The target is an actinomycete mannose/cellobiose epimerase-like protein of the N-acyl-D-glucosamine 2-epimerase family.

Target sequence: MEAFLAAGDVTGDPRWHRRALRIAEHLVHGVAAAHDWRLPEHFTAAWVPLPDHNRDRPDHPFRPFGGTPGHWLEWSRLLLHLAATFGADAPAWLADDARRLFDSAVTRGWRADGLPGFVYTVDWQDRPVVRSRMHWVIAEAVLAAHALHVHTGDAGYLRRYHEFWEFARTRHLDPVGGSWHHELDPEGRPAATVWAGKPDVYHAFQAALLPVLPLSPAAAVACGRPV

Starting minibinder: MSRLDEILEAVRKYSGVSLEEVKRILAKLYRGIREGRSIEYTEDELRIAYDMFYIAQFFDPFTGKAVYNGQEMPLSTLVKEFKERRRRR

The predicted pose of the binder on its target:
Amino acid sequence: MEAFLAAGDVTGDPRWHRRALRIAEHLVHGVAAAHDWRLPEHFTAAWVPLPDHNRDRPDHPFRPFGGTPGHWLEWSRLLLHLAATFGADAPAWLADDARRLFDSAVTRGWRADGLPGFVYTVDWQDRPVVRSRMHWVIAEAVLAAHALHVHTGDAGYLRRYHEFWEFARTRHLDPVGGSWHHELDPEGRPAATVWAGKPDVYHAFQAALLPVLPLSPAAAVACGRPV
Amino acid sequence: MSRLDEILEAVRKYSGVSLEEVKRILAKLYRGIREGRSIEYTEDELRIAYDMFYIAQFFDPFTGKAVYNGQEMPLSTLVKEFKERRRRR
């Protein structure tokens, strides 16, 4: 998705942006809308959802069982970037769906087990499954709240932006290493149960940087470098 | 001065490198964001990128102030304090 936006921005070829729009229309406006604003993680080659995939491996690092609220937050942000890309030609459902995905992710994922943070996964009855707090999820939450506030002017999303940043700054921030803890347990302590891979500050850097940039594809140009 | 310009100046003061070098590394990081993290960085580039992240994570673009330990302060104040801590290590 993000790659198609970037290719359209760099080349000036609107076919990449239209491809991004078609993907969003199918997966979000079609599939997520039909599943109460929860995007299924797994599909057959014929695009039939597989809701029980990896039920016996719920903490799979790349193909987890259930729904992933962090992915719904990521899609919420990307829909608003796509809306900014199309401007006056943007379908109205982009912003509407972005709001519904965000609200779904917050309702189902934020403090879902009674403790601060987003749980990593939920089942299809909205019960927490993997309760780990992943750094990229709170980063996407910050970015989605920012994008929704910019788009709507609604102070509720600004309050969420500050709430999510407070969690990131107080729980994920590693003041000694100068980076974020990648994973926290439900009590907010550093952990490595889901993924112990290489440290990746990319999402955290996006959360810090993108709010000072426009939502449109001109963000790369605003930095003074073509992508 | 834009919010981005405020961060870039803060990073320049904190890191001690030129504003041109800060901007070059920001552009490289942003290209990496768009291309899915395939870009190679030198050790010096990574150090400046971490300085940039370390400063930016405390900046609130809606108020134009830094937020540190639950307190709002000017970003320049935060940079001075962080530079002092760096010297005392």

None of these binders has been made or tested, and all structures and binding effects are computed predictions.

## Variant L29F

The L29F variant is predicted to bind more strongly than the starting design. Leucine in the binder's second helix packs against target F205. Phenylalanine keeps that contact and also reaches target Y202, while binder Y30 gains packing and a hydrogen bond with target Q206. Fuller coverage of this aromatic patch may account for the gain. This variant becomes the working design.

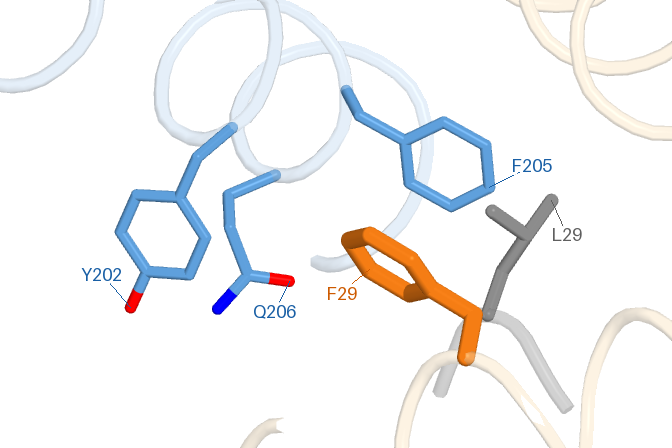
L29F near target Y202, F205 and Q206, with the old side chain gray, the new one orange and target residues blue. Only one of the repeated predictions is pictured each time, with dashes for its possible hydrogen bonds; some don't hold up in repeat predictions, and the text doesn't count them.

## Variant M52F

Against the target, the M52F form is predicted to outperform the working design. Methionine in the binder's third helix meets only target F205, whereas phenylalanine also covers A208 and L209. The broad ring seems to suit this nonpolar surface, even though binder L4 and I7 lose touch with target V212. The swap is carried forward.

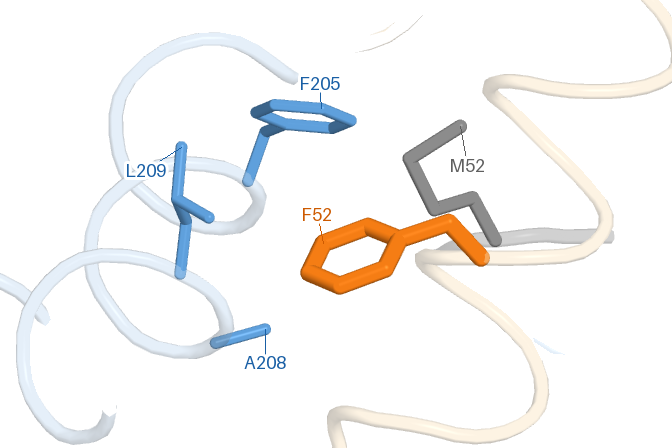
M52F with target F205, A208 and L209.

## Variant K23E

With K23E in place, predicted binding is weaker than for the working design. Both side chains merely graze target C223 from the second helix. The swap reverses a charge, but the contacts do not explain the loss. Lysine stays.

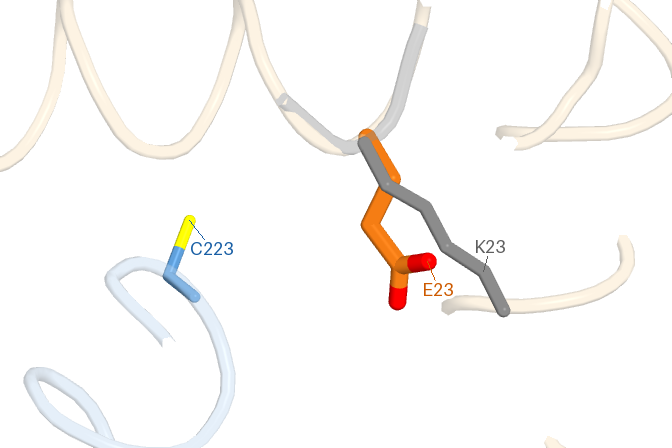
K23E beside target C223.

## Variant R31K

The next swap modeled is R31K, which appears to leave binding unaffected. Arginine in the second helix only brushes target A220, and lysine has no lasting contact, so little seems to be at stake. The working design keeps arginine.

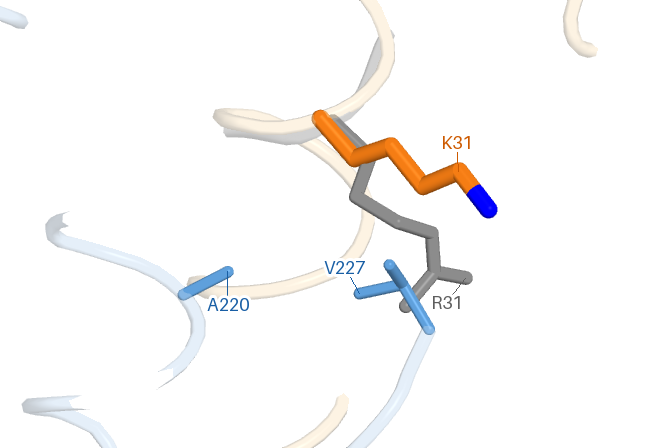
R31K with target A220 and V227.

## Variant F52Y

F52Y is predicted to be binding-neutral. Tyrosine preserves the packing on target F205, A208 and L209 and adds a hydrogen bond to the A208 backbone. That bond may only repay the cost of taking the hydroxyl out of water. Phenylalanine is retained.

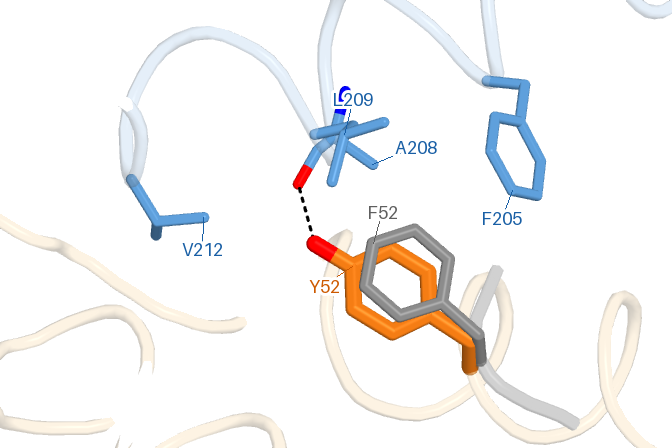
F52Y with target F205, A208, L209 and V212.

## Variant Y30K

With Y30K, the complex is expected to form far less readily. Tyrosine in the second helix lies against target L209, L210, A219 and A220. Lysine keeps only A220 of these and picks up L213. A charge is probably unwelcome among such nonpolar neighbors, and the swap is dropped.

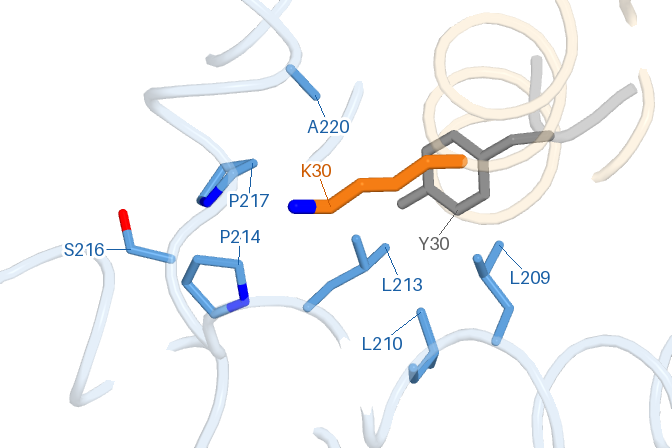
Y30K among target L209, L210, L213, P214, S216, P217 and A220.

## Variant D60L

The D60L variant is predicted to bind much more weakly than the working design. Aspartate, in the loop after the third helix, hydrogen-bonds to target H162, which leucine can only pack against. The binder also shifts: its Q57 loses hydrogen bonds to target R169 and W180, and its F53 leaves W180. The aspartate may help hold this region in position, and it stays.

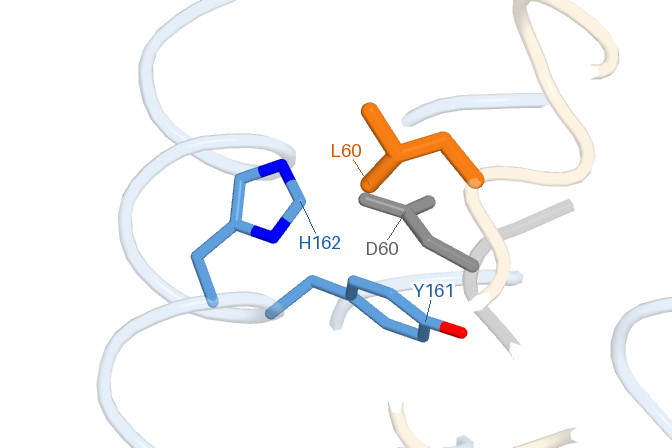
D60L beside target Y161 and H162.

## Variant Y30F

The Y30F form performs worse than the working design in the prediction. Phenylalanine still packs on target L209, L210 and A219, and trades A220 for Q206. The missing hydroxyl had no evident hydrogen bond to the target, so the cause is unclear. The swap is not kept.

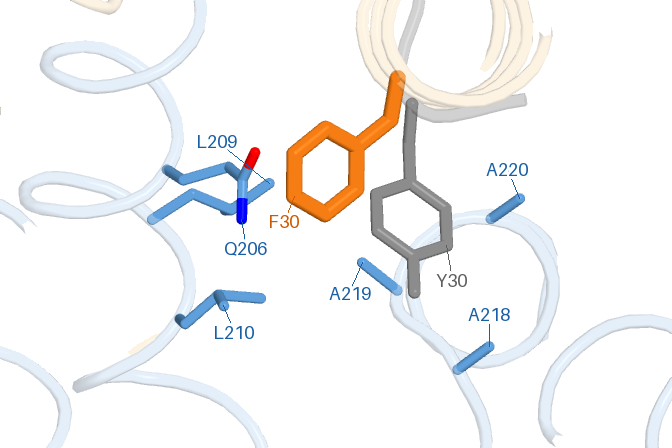
Y30F with target Q206, L209, L210, A218, A219 and A220.

## Variant Y30A

With Y30A in place, predicted binding is about the same as for the working design. Alanine touches target A219 and A220 but gives up L209 and L210, and binder F53 loses target F205. A ring at position 30 therefore seems dispensable, although the contacts do not show why alanine fares better than phenylalanine. Tyrosine remains.

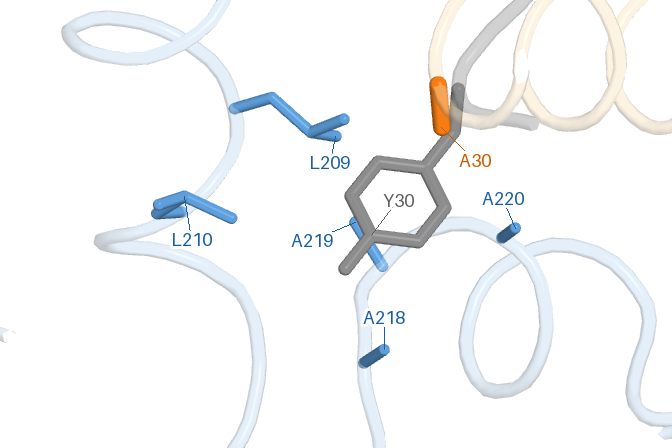
Y30A with target L209, L210, A218, A219 and A220.

## Variant A49G

When A49G is modeled, binding appears unchanged. Alanine and glycine alike make only glancing contact with target F205 from the third helix, which suggests that the methyl group adds little. The working design keeps alanine.

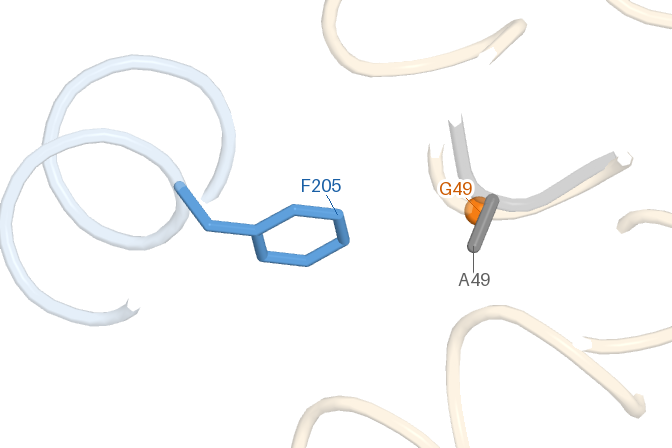
A49G beside target F205.

## Variant F58D

F58D is a predicted loss for binding. Phenylalanine at the end of the third helix rests on target L173, while aspartate scarcely reaches L173 or R169 and forms no salt bridge with the arginine. Lost hydrophobic packing is the likely cause, and the swap is discarded.

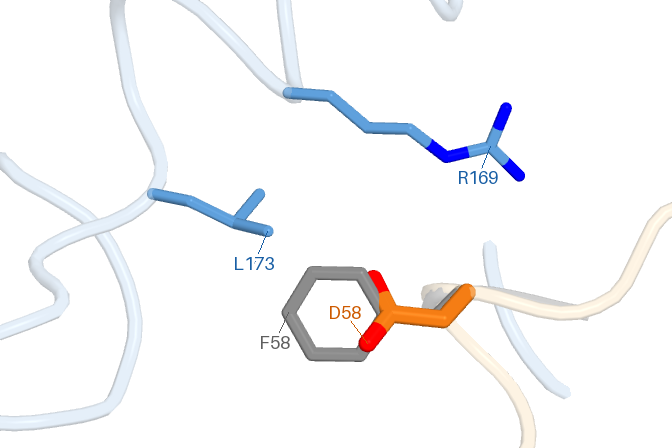
F58D with target R169 and L173.

## Variant F59R

After the F59R swap, the complex is predicted to form much less readily. Phenylalanine in the binder's loop covers target V212, but arginine finds no steady partner. New contacts elsewhere, including binder I7 on V212, evidently do not compensate. This spot seems to favor a nonpolar side chain, and phenylalanine stays.

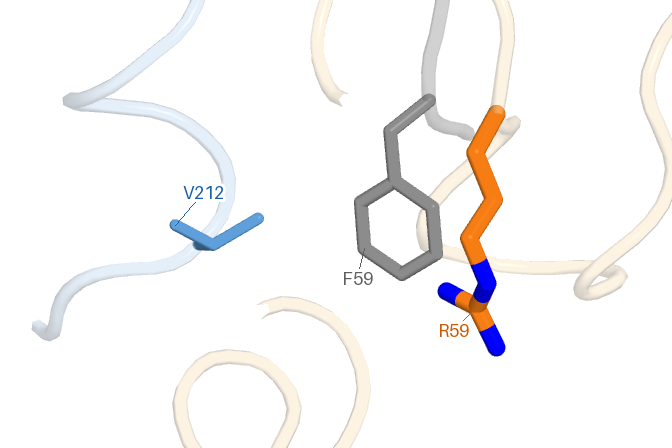
F59R beside target V212.

## Variant D60E

The D60E variant is expected to bind far more weakly than the working design. Glutamate keeps both the charge and the hydrogen bond to target H162, so these alone are not enough. Binder Y30 and I33 lose their contacts with target A220 and F205, respectively, hinting that the longer side chain disturbs the fit. The swap is set aside.

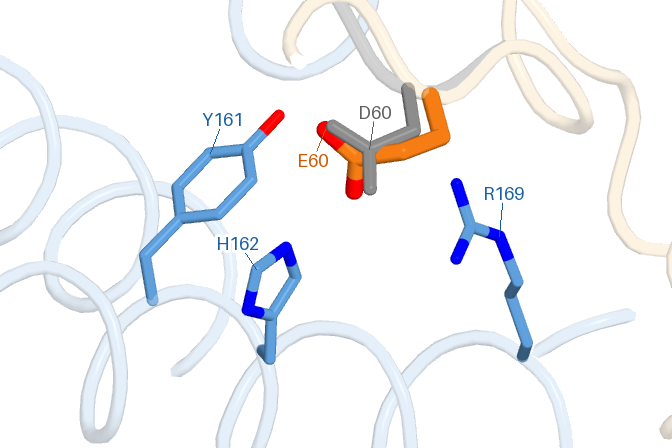
D60E with target Y161, H162 and R169.

## Variant D60T

Against the target, the D60T form is predicted to perform far worse than the working design. Threonine packs on target H162 without hydrogen-bonding to it. Together with leucine and glutamate, this suggests that the site needs both the bond and the short reach of aspartate, which is retained.

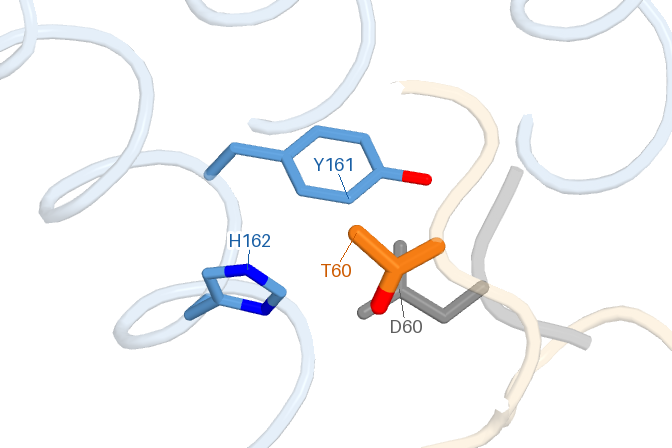
D60T beside target Y161 and H162.

## Variant Q57A

With Q57A in place, predicted binding is much stronger than for the working design. Glutamine in the third helix packs on target W165 and L173 and hydrogen-bonds to W180 and the G178 backbone. Alanine gives up those bonds, but keeps the packing and its own backbone hydrogen bond to target R169, against which it now packs too.

Elsewhere, binder L4, F29 and Y30 gain contacts with target V212, V201 and F205, respectively, while binder F53 leaves target W180. Alanine may let the helix settle better, and it avoids the cost of burying a polar amide. This variant becomes the working design.

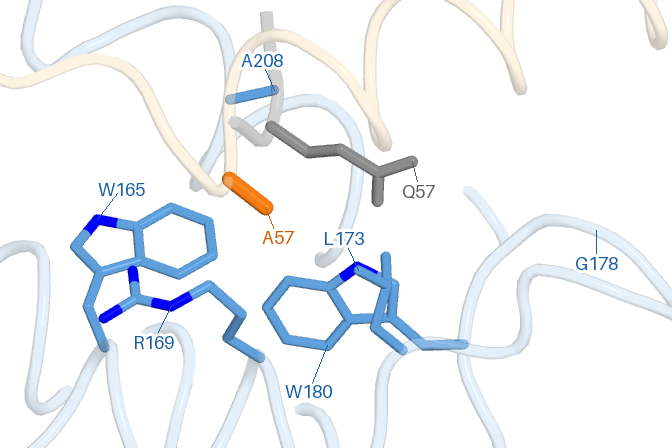
Q57A with target W165, R169, L173, G178, W180 and A208.

## Variant R34Q

Modeling R34Q appears to leave binding as it is. Arginine in the second helix just grazes target V10, and glutamine just grazes A6. The position seems peripheral in the working design, which keeps arginine.

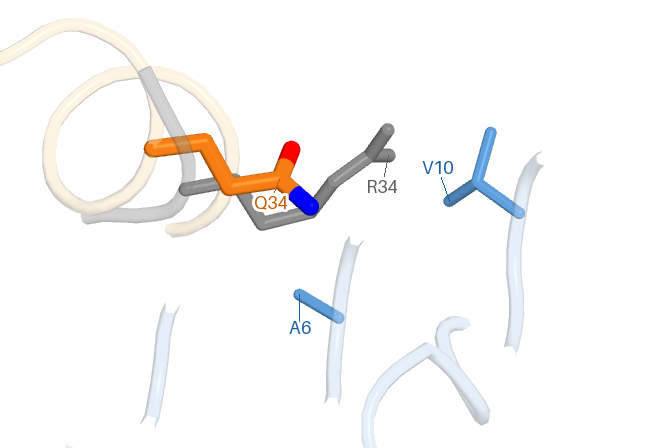
R34Q with target A6 and V10.

## Variant F29I

F29I is neutral for predicted binding. Isoleucine covers target V201, Y202 and F205 just as phenylalanine does, and binder R37 gains a hydrogen bond to target H203. Reaching across this patch may matter more than being aromatic, since the original leucine met only F205. Phenylalanine is kept.

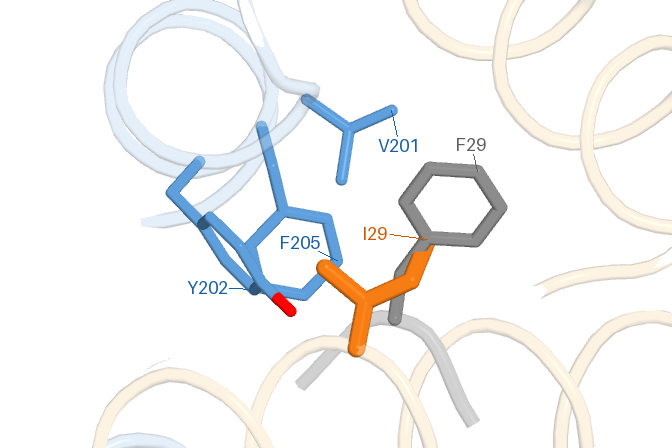
F29I with target V201, Y202 and F205.

## Variant Y50V

With Y50V, the modeled complex forms far less readily. Tyrosine in the third helix lies against G178 and S179 in a target loop. Valine reaches only G178, and binder Y54 loses target P175. Valine is probably too short to cover this loop, and its branching is also less suited to a helix. The swap is dropped.

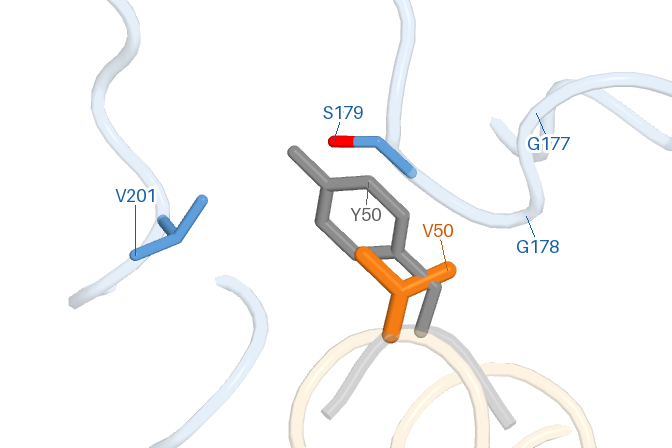
Y50V with target G177, G178, S179 and V201.

## What the target favors

The best design carries L29F, M52F and Q57A. It is predicted to bind much more strongly than the starting design, and its interface is modeled with confidence.

Final sequence: MSRLDEILEAVRKYSGVSLEEVKRILAKFYRGIREGRSIEYTEDELRIAYDFFYIAAFFDPFTGKAVYNGQEMPLSTLVKEFKERRRRR

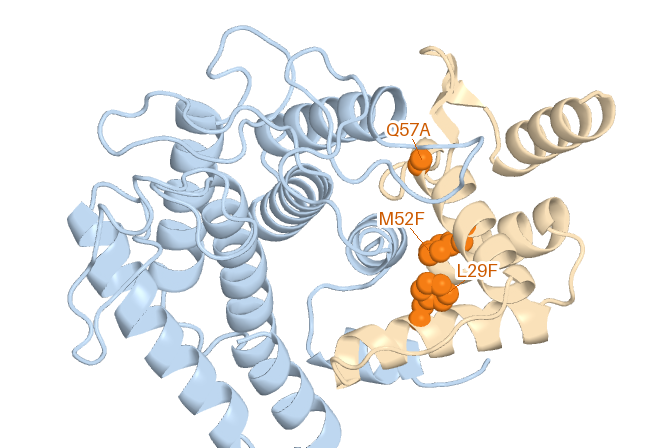
The final complex, with the target pale blue, the binder pale orange and side chains that differ from the start as orange spheres.

The predictions favor broad hydrophobic coverage around target F205: phenylalanine or isoleucine at binder position 29, reaching V201 and Y202, and phenylalanine or tyrosine at 52, reaching A208 and L209. At binder 57, against target W165, R169 and L173, they strongly favor a small alanine over glutamine, despite the hydrogen bonds given up.

They also favor keeping the rings of binder Y50 on target G178 and S179, F58 on L173, and F59 on V212. Binder D60 is best left as aspartate, paired with target H162, since even glutamate substitutes poorly. Binder I33, F53, P61 and F62 add further packing, though no variant probes them.

The swaps to avoid, by these predictions, are lysine or phenylalanine at binder 30, where tyrosine and alanine both serve, along with charged replacements at 58 and 59, valine at 50 and glutamate at 23. Binder positions 31, 34 and 49 lie at the margin and tolerate the swaps tried.